Client: What surface of the target does this nanobody cover?

Consultant: A mostly helical face of a STAS/SEC14 domain-containing protein from unclassified Betaproteobacteria, with nonpolar side chains flanked by polar and acidic ones. All structures and effects here come from a prediction model, so real binding may differ.

Client: Here is the target: MTFDLVWRKRGLVIHFKGVVDGKTLLSATYAVQSDKRFDELLYMVADYTDCSEFSASGIDLDQTIAMTIASSLTNAKFRLARVSTNPQVIAAADGYAAMPLNAFTVHTFPTLETAFEWLGVENL

And the starting nanobody: QVQLQESGGGLVQAGGSLRLSCVASGRISSKAVFVWFRQAPGKERKFVAAIAEGKTAYAESVKGRFTISRDNAKNTVHLQMNSLKPEDTAVYYCHSFLPGEIPSYWGKGTQVTVSS

The predicted pose of the binder on its target:
Amino acid sequence: MTFDLVWRKRGLVIHFKGVVDGKTLLSATYAVQSDKRFDELLYMVADYTDCSEFSASGIDLDQTIAMTIASSLTNAKFRLARVSTNPQVIAAADGYAAMPLNAFTVHTFPTLETAFEWLGVENL
Amino acid sequence: QVQLQESGGGLVQAGGSLRLSCVASGRISSKAVFVWFRQAPGKERKFVAAIAEGKTAYAESVKGRFTISRDNAKNTVHLQMNSLKPEDTAVYYCHSFLPGEIPSYWGKGTQVTVSS
């Protein structure tokens, strides 16, 4: 697994590590959405600080996108913070922000600290 | 095992309309998510519309022109496409899955061609 999940009260931090491909995104998405705590979330943080390459494409990315959109239809109120300074990851995140996520507010931040400030929650 | 079959594609003039259908064979839950994707020549596949439990989402480029709907009695999802533009030319794919489950299903696609 190239990601770790840190569950908090009504929050989730996902730490991605190394190469993030479509399988990694899809596995993380399944792990999150199959957890009983998912329906109660108010925020998620996708932390790409230790991500060296973002290579998600093809059918695994398409399925990840579909699952993300479906969750926005059923859990409409939470916010998504992405943490990265990597231009490749930021470009991919901009693609997600251009998707019609019904209820998700999505922003990218250079650090976990700035992401938590935006969310109004305590740092890890 | 679920199989998805798209139909309703074809050639249409700009400003015209088409209605795509996606028929699911086999047992499929009323909770299943259905998504339309499209792929223009030489481009990545792109999201078009989704429906989950009566709630819908649309790509910005199709809002107000396309409508996704589901007929649970016939295991069929439709994409009504109005005010078609040449930019809508693509192969349209139906995709389905149950929330939180690994297996997902794709149709073979149906070609839509919009002439100016």

Numbering runs sequentially along each chain, without an antibody scheme. What does K55I+I102V do?

Consultant: In CDR2, K55 lies against target L73 and hydrogen bonds to its backbone; in CDR3, I102 rests on target Y30. The mutant scores far below the start. It has no reliable pose, and either the lost hydrogen bond donor or the shorter side chain at 102 could be responsible.

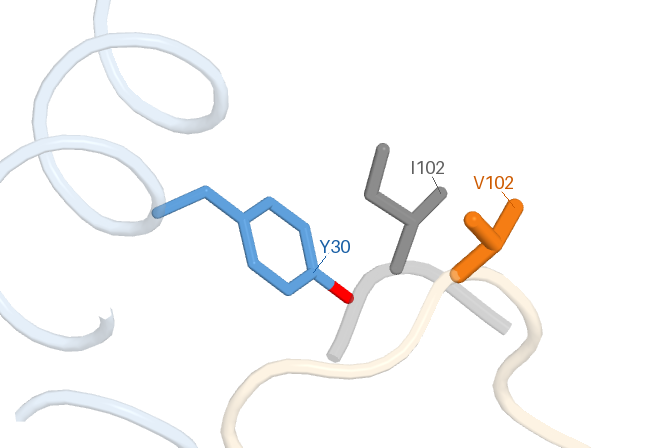
I102V near target Y30, overlaid on the earlier pose, with the old side chain gray, the new one orange and target residues blue. These views use one predicted model apiece and draw its polar contacts as dashes; the text follows the consensus of the predictions, so the two can differ.

Client: What about T56V, in CDR2?

Consultant: The backbone of T56 hydrogen bonds to target N102. The mutation is predicted to be neutral. Valine only grazes target L73 and N102, so neither that bond nor the threonine hydroxyl seems essential.

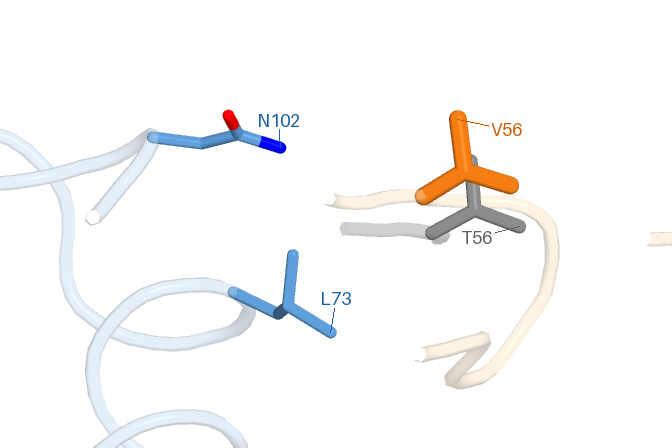
T56V with target L73 and N102.

Client: And E101S, in CDR3?

Consultant: E101 only brushes target Y30. Predicted affinity stays about level. Serine makes the same faint contact, suggesting that the glutamate contributes little.

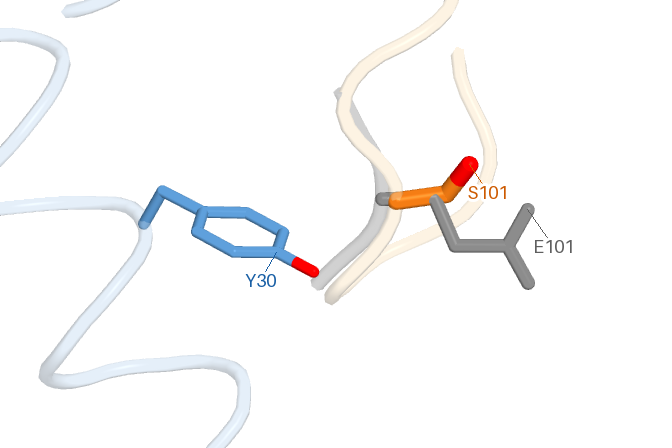
E101S beside target Y30.

Client: How does H95W+P103V fare?

Consultant: In CDR3, H95 lightly touches target Q63 and A66, while P103 has no consistent partner. The calculation strongly disfavors the pair. No dependable pose emerges; tryptophan may crowd the helix, or losing proline may loosen the loop.

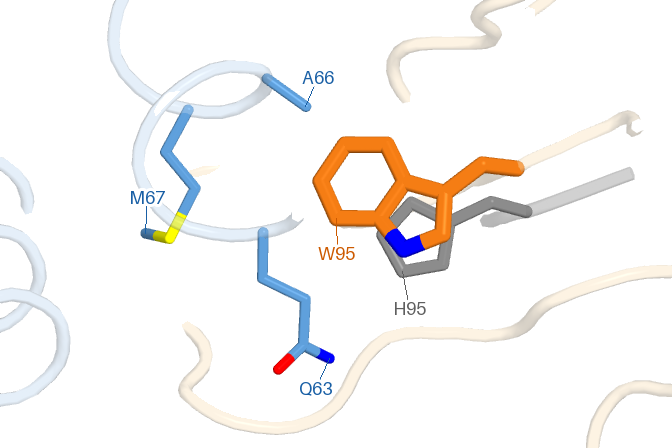
H95W with target Q63, A66 and M67.

Client: What happens with V33G+G100D?

Consultant: V33, in CDR1, sits on target A70, and G100, in CDR3, skims target Y30, Q33 and S34. This is a much poorer predicted binder. Its placement is uncertain. Glycine removes a nonpolar contact and aspartate brings negative charge toward an acidic target, but their effects cannot be separated.

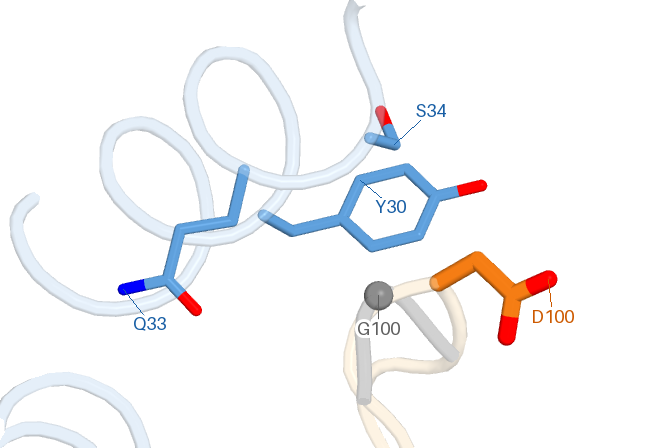
G100D with target Y30, Q33 and S34.

Client: What about F97L, in CDR3?

Consultant: F97 covers target A66, M67 and A70. The mutant scores about the same as the start. Leucine reaches all three, so an aromatic ring appears optional. Binder H95 gains packing on target A66, while binder F37 loses target D62 and K55 loses its hydrogen bond.

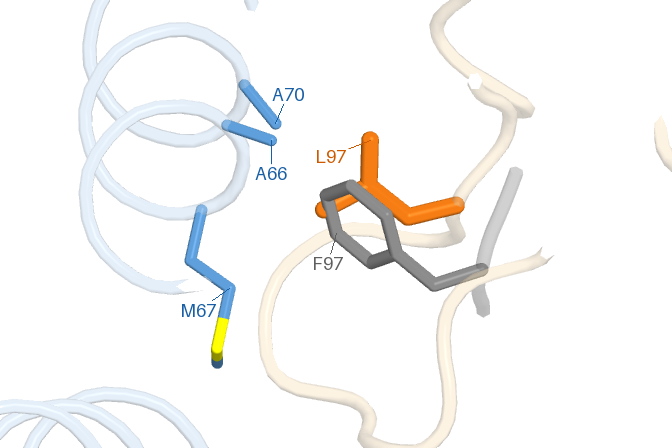
F97L against target A66, M67 and A70.

Client: And F97Y?

Consultant: This adds a hydroxyl to the ring covering that same patch. Predicted affinity falls sharply. The model finds no convincing pose. Since phenylalanine and leucine both suit the site, it probably lacks room or a polar partner for the hydroxyl.

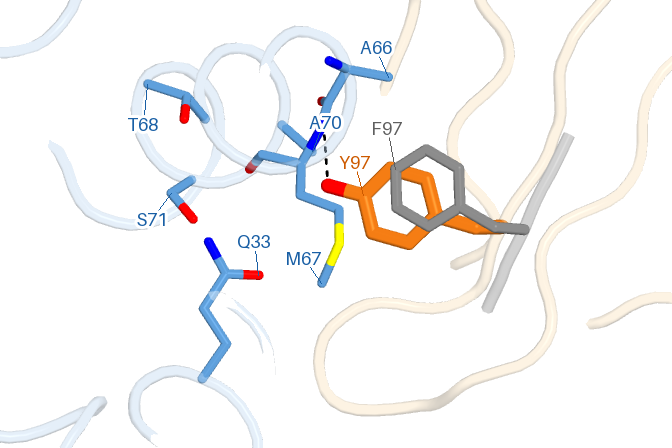
F97Y amid target residues including A66, M67, A70 and S71.

Client: What does V33F do?

Consultant: It replaces the binder's valine on target A70 with a large ring, and is predicted to be deleterious. The pose becomes unreliable, perhaps because the space against the helix is too shallow for phenylalanine.

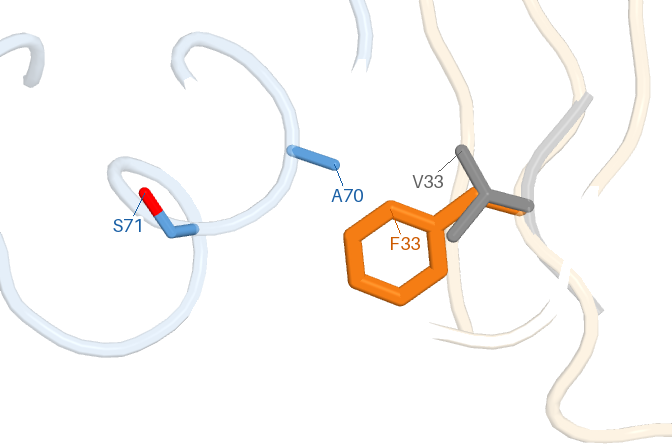
V33F near target A70 and S71.

Client: How about E101Q?

Consultant: Here the glutamate that brushes target Y30 becomes an amide. The mutant is a better predicted binder and becomes the best design so far. Glutamine lightly touches target Y30 and M67, which hardly explains the gain. Removing the charge cannot be the whole reason, since serine did that too; length may also matter.

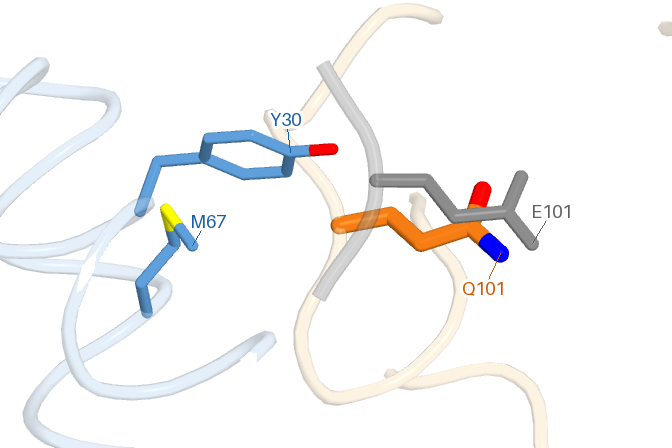
E101Q with target Y30 and M67.

Client: What does G100K do on top of that?

Consultant: Binder G100 makes only glancing contact with target Y30, Q33, S34 and M67. Predicted affinity rises, and the lysine is carried forward. It lies along target Q33 and F38 and forms a salt bridge with D39, so both its length and its charge probably help. Nearby, the backbone hydrogen bond to target Q63 passes from binder P103 to I102, and P103 loses its packing. Binder A57 also settles onto target L73.

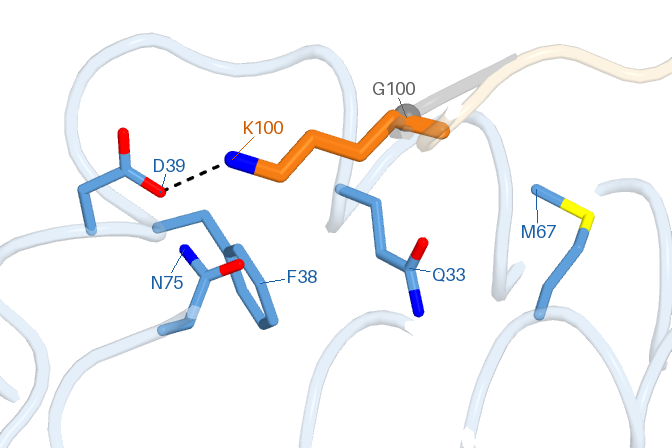
G100K with target residues including Q33, F38 and D39.

Client: And V35I+A57F?

Consultant: V35, in CDR1, just reaches target A66, and A57, in CDR2, rests on target L73. The pair scores below the best design so far. Isoleucine packs against target A66 and phenylalanine against I69, L73 and N102, but binder F37, F47 and K100 lose their contacts with target A66, P100 and F38, respectively. Added bulk at either site may shift the nanobody.

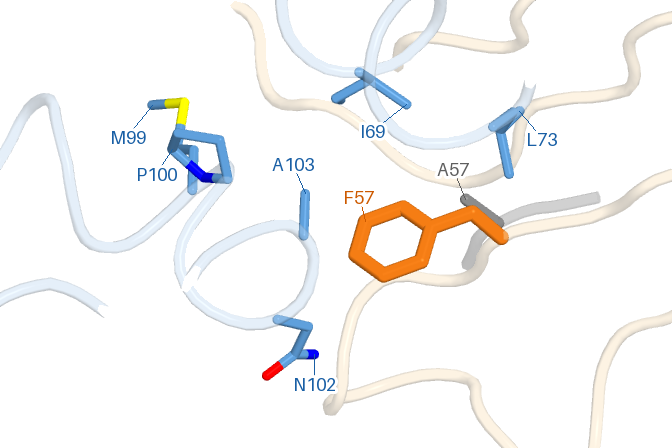
A57F with target residues including I69, L73 and N102.

Client: What about A52S, in CDR2?

Consultant: A52 sits at the edge of contact with target A70, L73 and T74. The calculation shows no real preference. Serine only grazes target L73, which binder A57 stops packing against. A small polar group seems to offer little here.

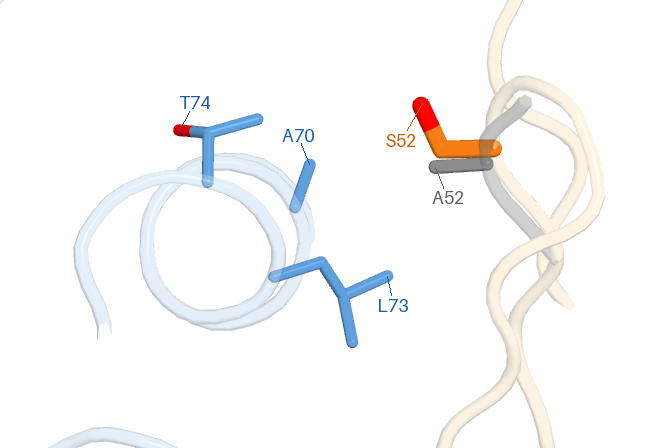
A52S with target A70, L73 and T74.

Client: How does A52I+I102L fare?

Consultant: Alongside that loosely placed alanine, it changes binder I102, which packs against target L26 and Y30 and hydrogen bonds through its backbone to Q63. The calculation favors the pair, making this the best design so far. I52 packs against target L73 and T74, while L102 keeps the same partners. Filling the gap at 52 is a plausible reason, though neither mutation is tested alone.

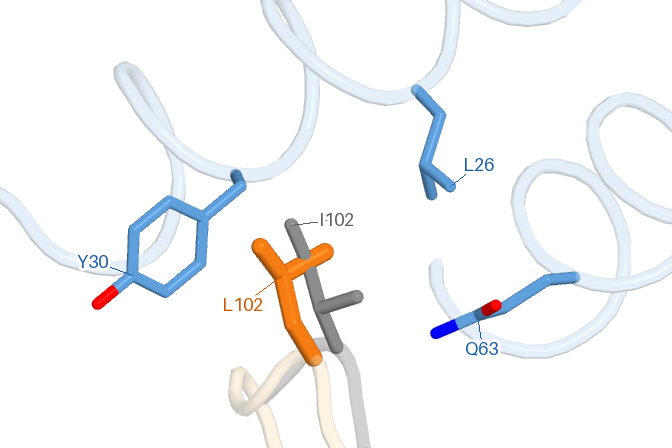
I102L with target L26, Y30 and Q63.

Client: What happens with A57P+F97L?

Consultant: Binder A57 rests on target L73, and F97 on target A66, M67 and A70. The result is a poorer predicted binder. Proline keeps its contact, but leucine misses target A70, and framework R45 loses a salt bridge with target D62. F97L was neutral earlier, which casts suspicion on proline's rigid backbone, although the surrounding design has changed since.

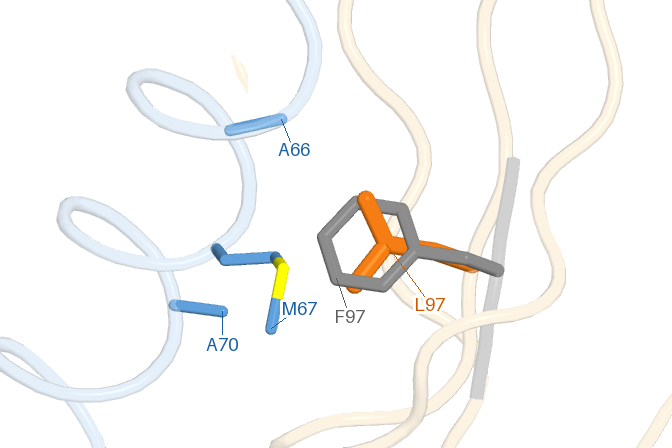
F97L with target A66, M67 and A70.

Client: And L102F?

Consultant: Binder L102 touches target L26 and Y30, with its backbone bonded to Q63. Predicted affinity falls. The ring keeps only Y30, and binder K100 slips off target F38, although H95 gains a hydrogen bond to target Q63. Phenylalanine probably fits less well and displaces the loop.

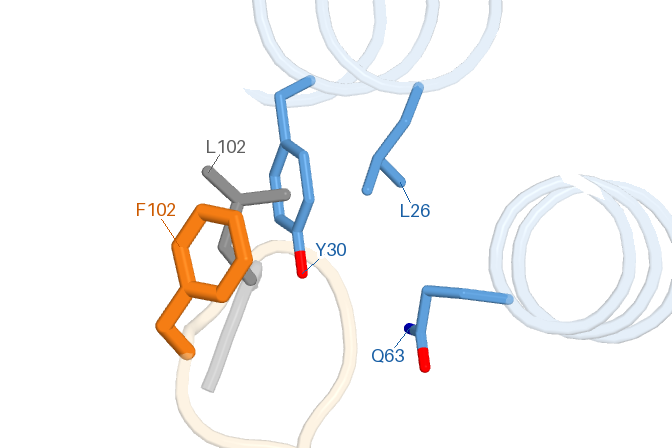
L102F with target L26, Y30 and Q63.

Client: What does T56V do in this background?

Consultant: T56 now has only faint contact with target L73 and N102. Again the mutation is predicted to be neutral, and threonine stays. Valine merely brushes target L73, as fits a peripheral position.

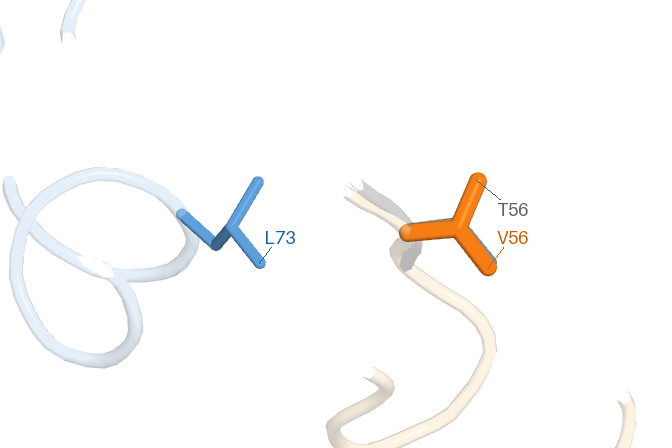
T56V beside target L73.

Client: What about K55I+K100Y?

Consultant: Binder K55 lies on target L73, while K100 contacts target Q33 and F38 and pairs with D39. The mutant scores far below the best design so far. Both replacements keep the packing, but the salt bridge disappears, a likely cost. K55I also features in an earlier large drop, so it may share the blame.

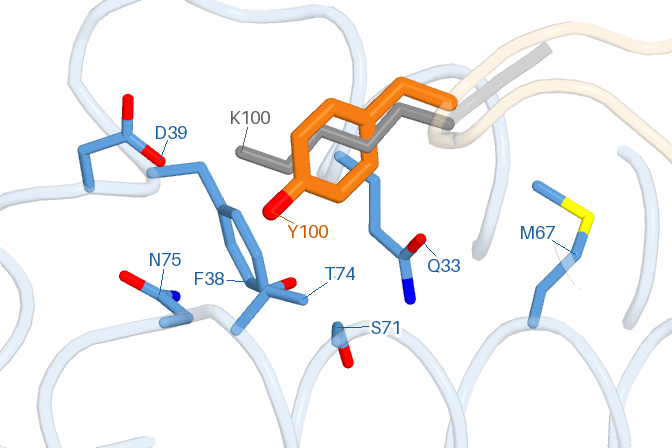
K100Y with target residues including Q33, F38 and D39.

Client: Which design comes out best overall?

Consultant: The one carrying A52I+G100K+E101Q+I102L, a far better predicted binder than the start, with a confidently modelled interface. Its sequence is: QVQLQESGGGLVQAGGSLRLSCVASGRISSKAVFVWFRQAPGKERKFVAAIIEGKTAYAESVKGRFTISRDNAKNTVHLQMNSLKPEDTAVYYCHSFLPKQLPSYWGKGTQVTVSS

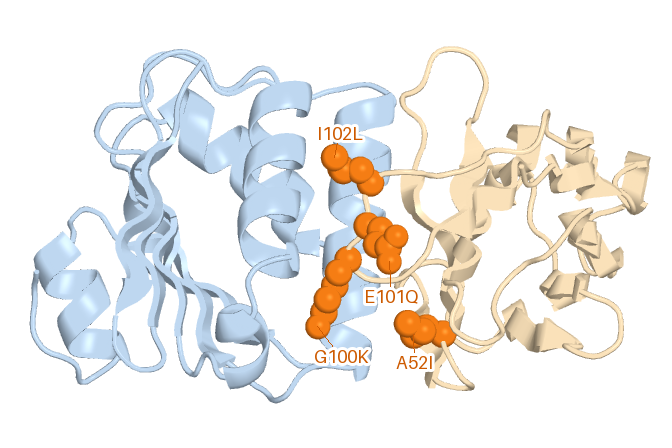
The final complex, with the target pale blue, the binder pale orange and the changed side chains as orange spheres.

Client: So what does this target want from a binder?

Consultant: The predictions favor closely fitting nonpolar side chains along the target helix from I59 to T74. On the binder, that means valine at 33 over target A70, phenylalanine or possibly leucine at 97 over A66 and M67, and isoleucine at 52 against L73 and T74, with K55 and A57 also on L73. Framework F37, F47 and W106 cover target I59, D62, A66, I69 and P100.

They also favor positive charges at the edges, with binder K100 paired to target D39 and R45 to D62. Binder position 102 suits leucine or isoleucine against target L26 and Y30, and 101 does best with glutamine, while 56 tolerates valine.

The calculation disfavors a hydroxyl on the ring at binder position 97 and phenylalanine at 33 or 102. Less certainly, because the evidence comes from paired mutations, it argues against replacing either lysine at 55 or 100, shrinking V33, or enlarging V35, A57 or H95.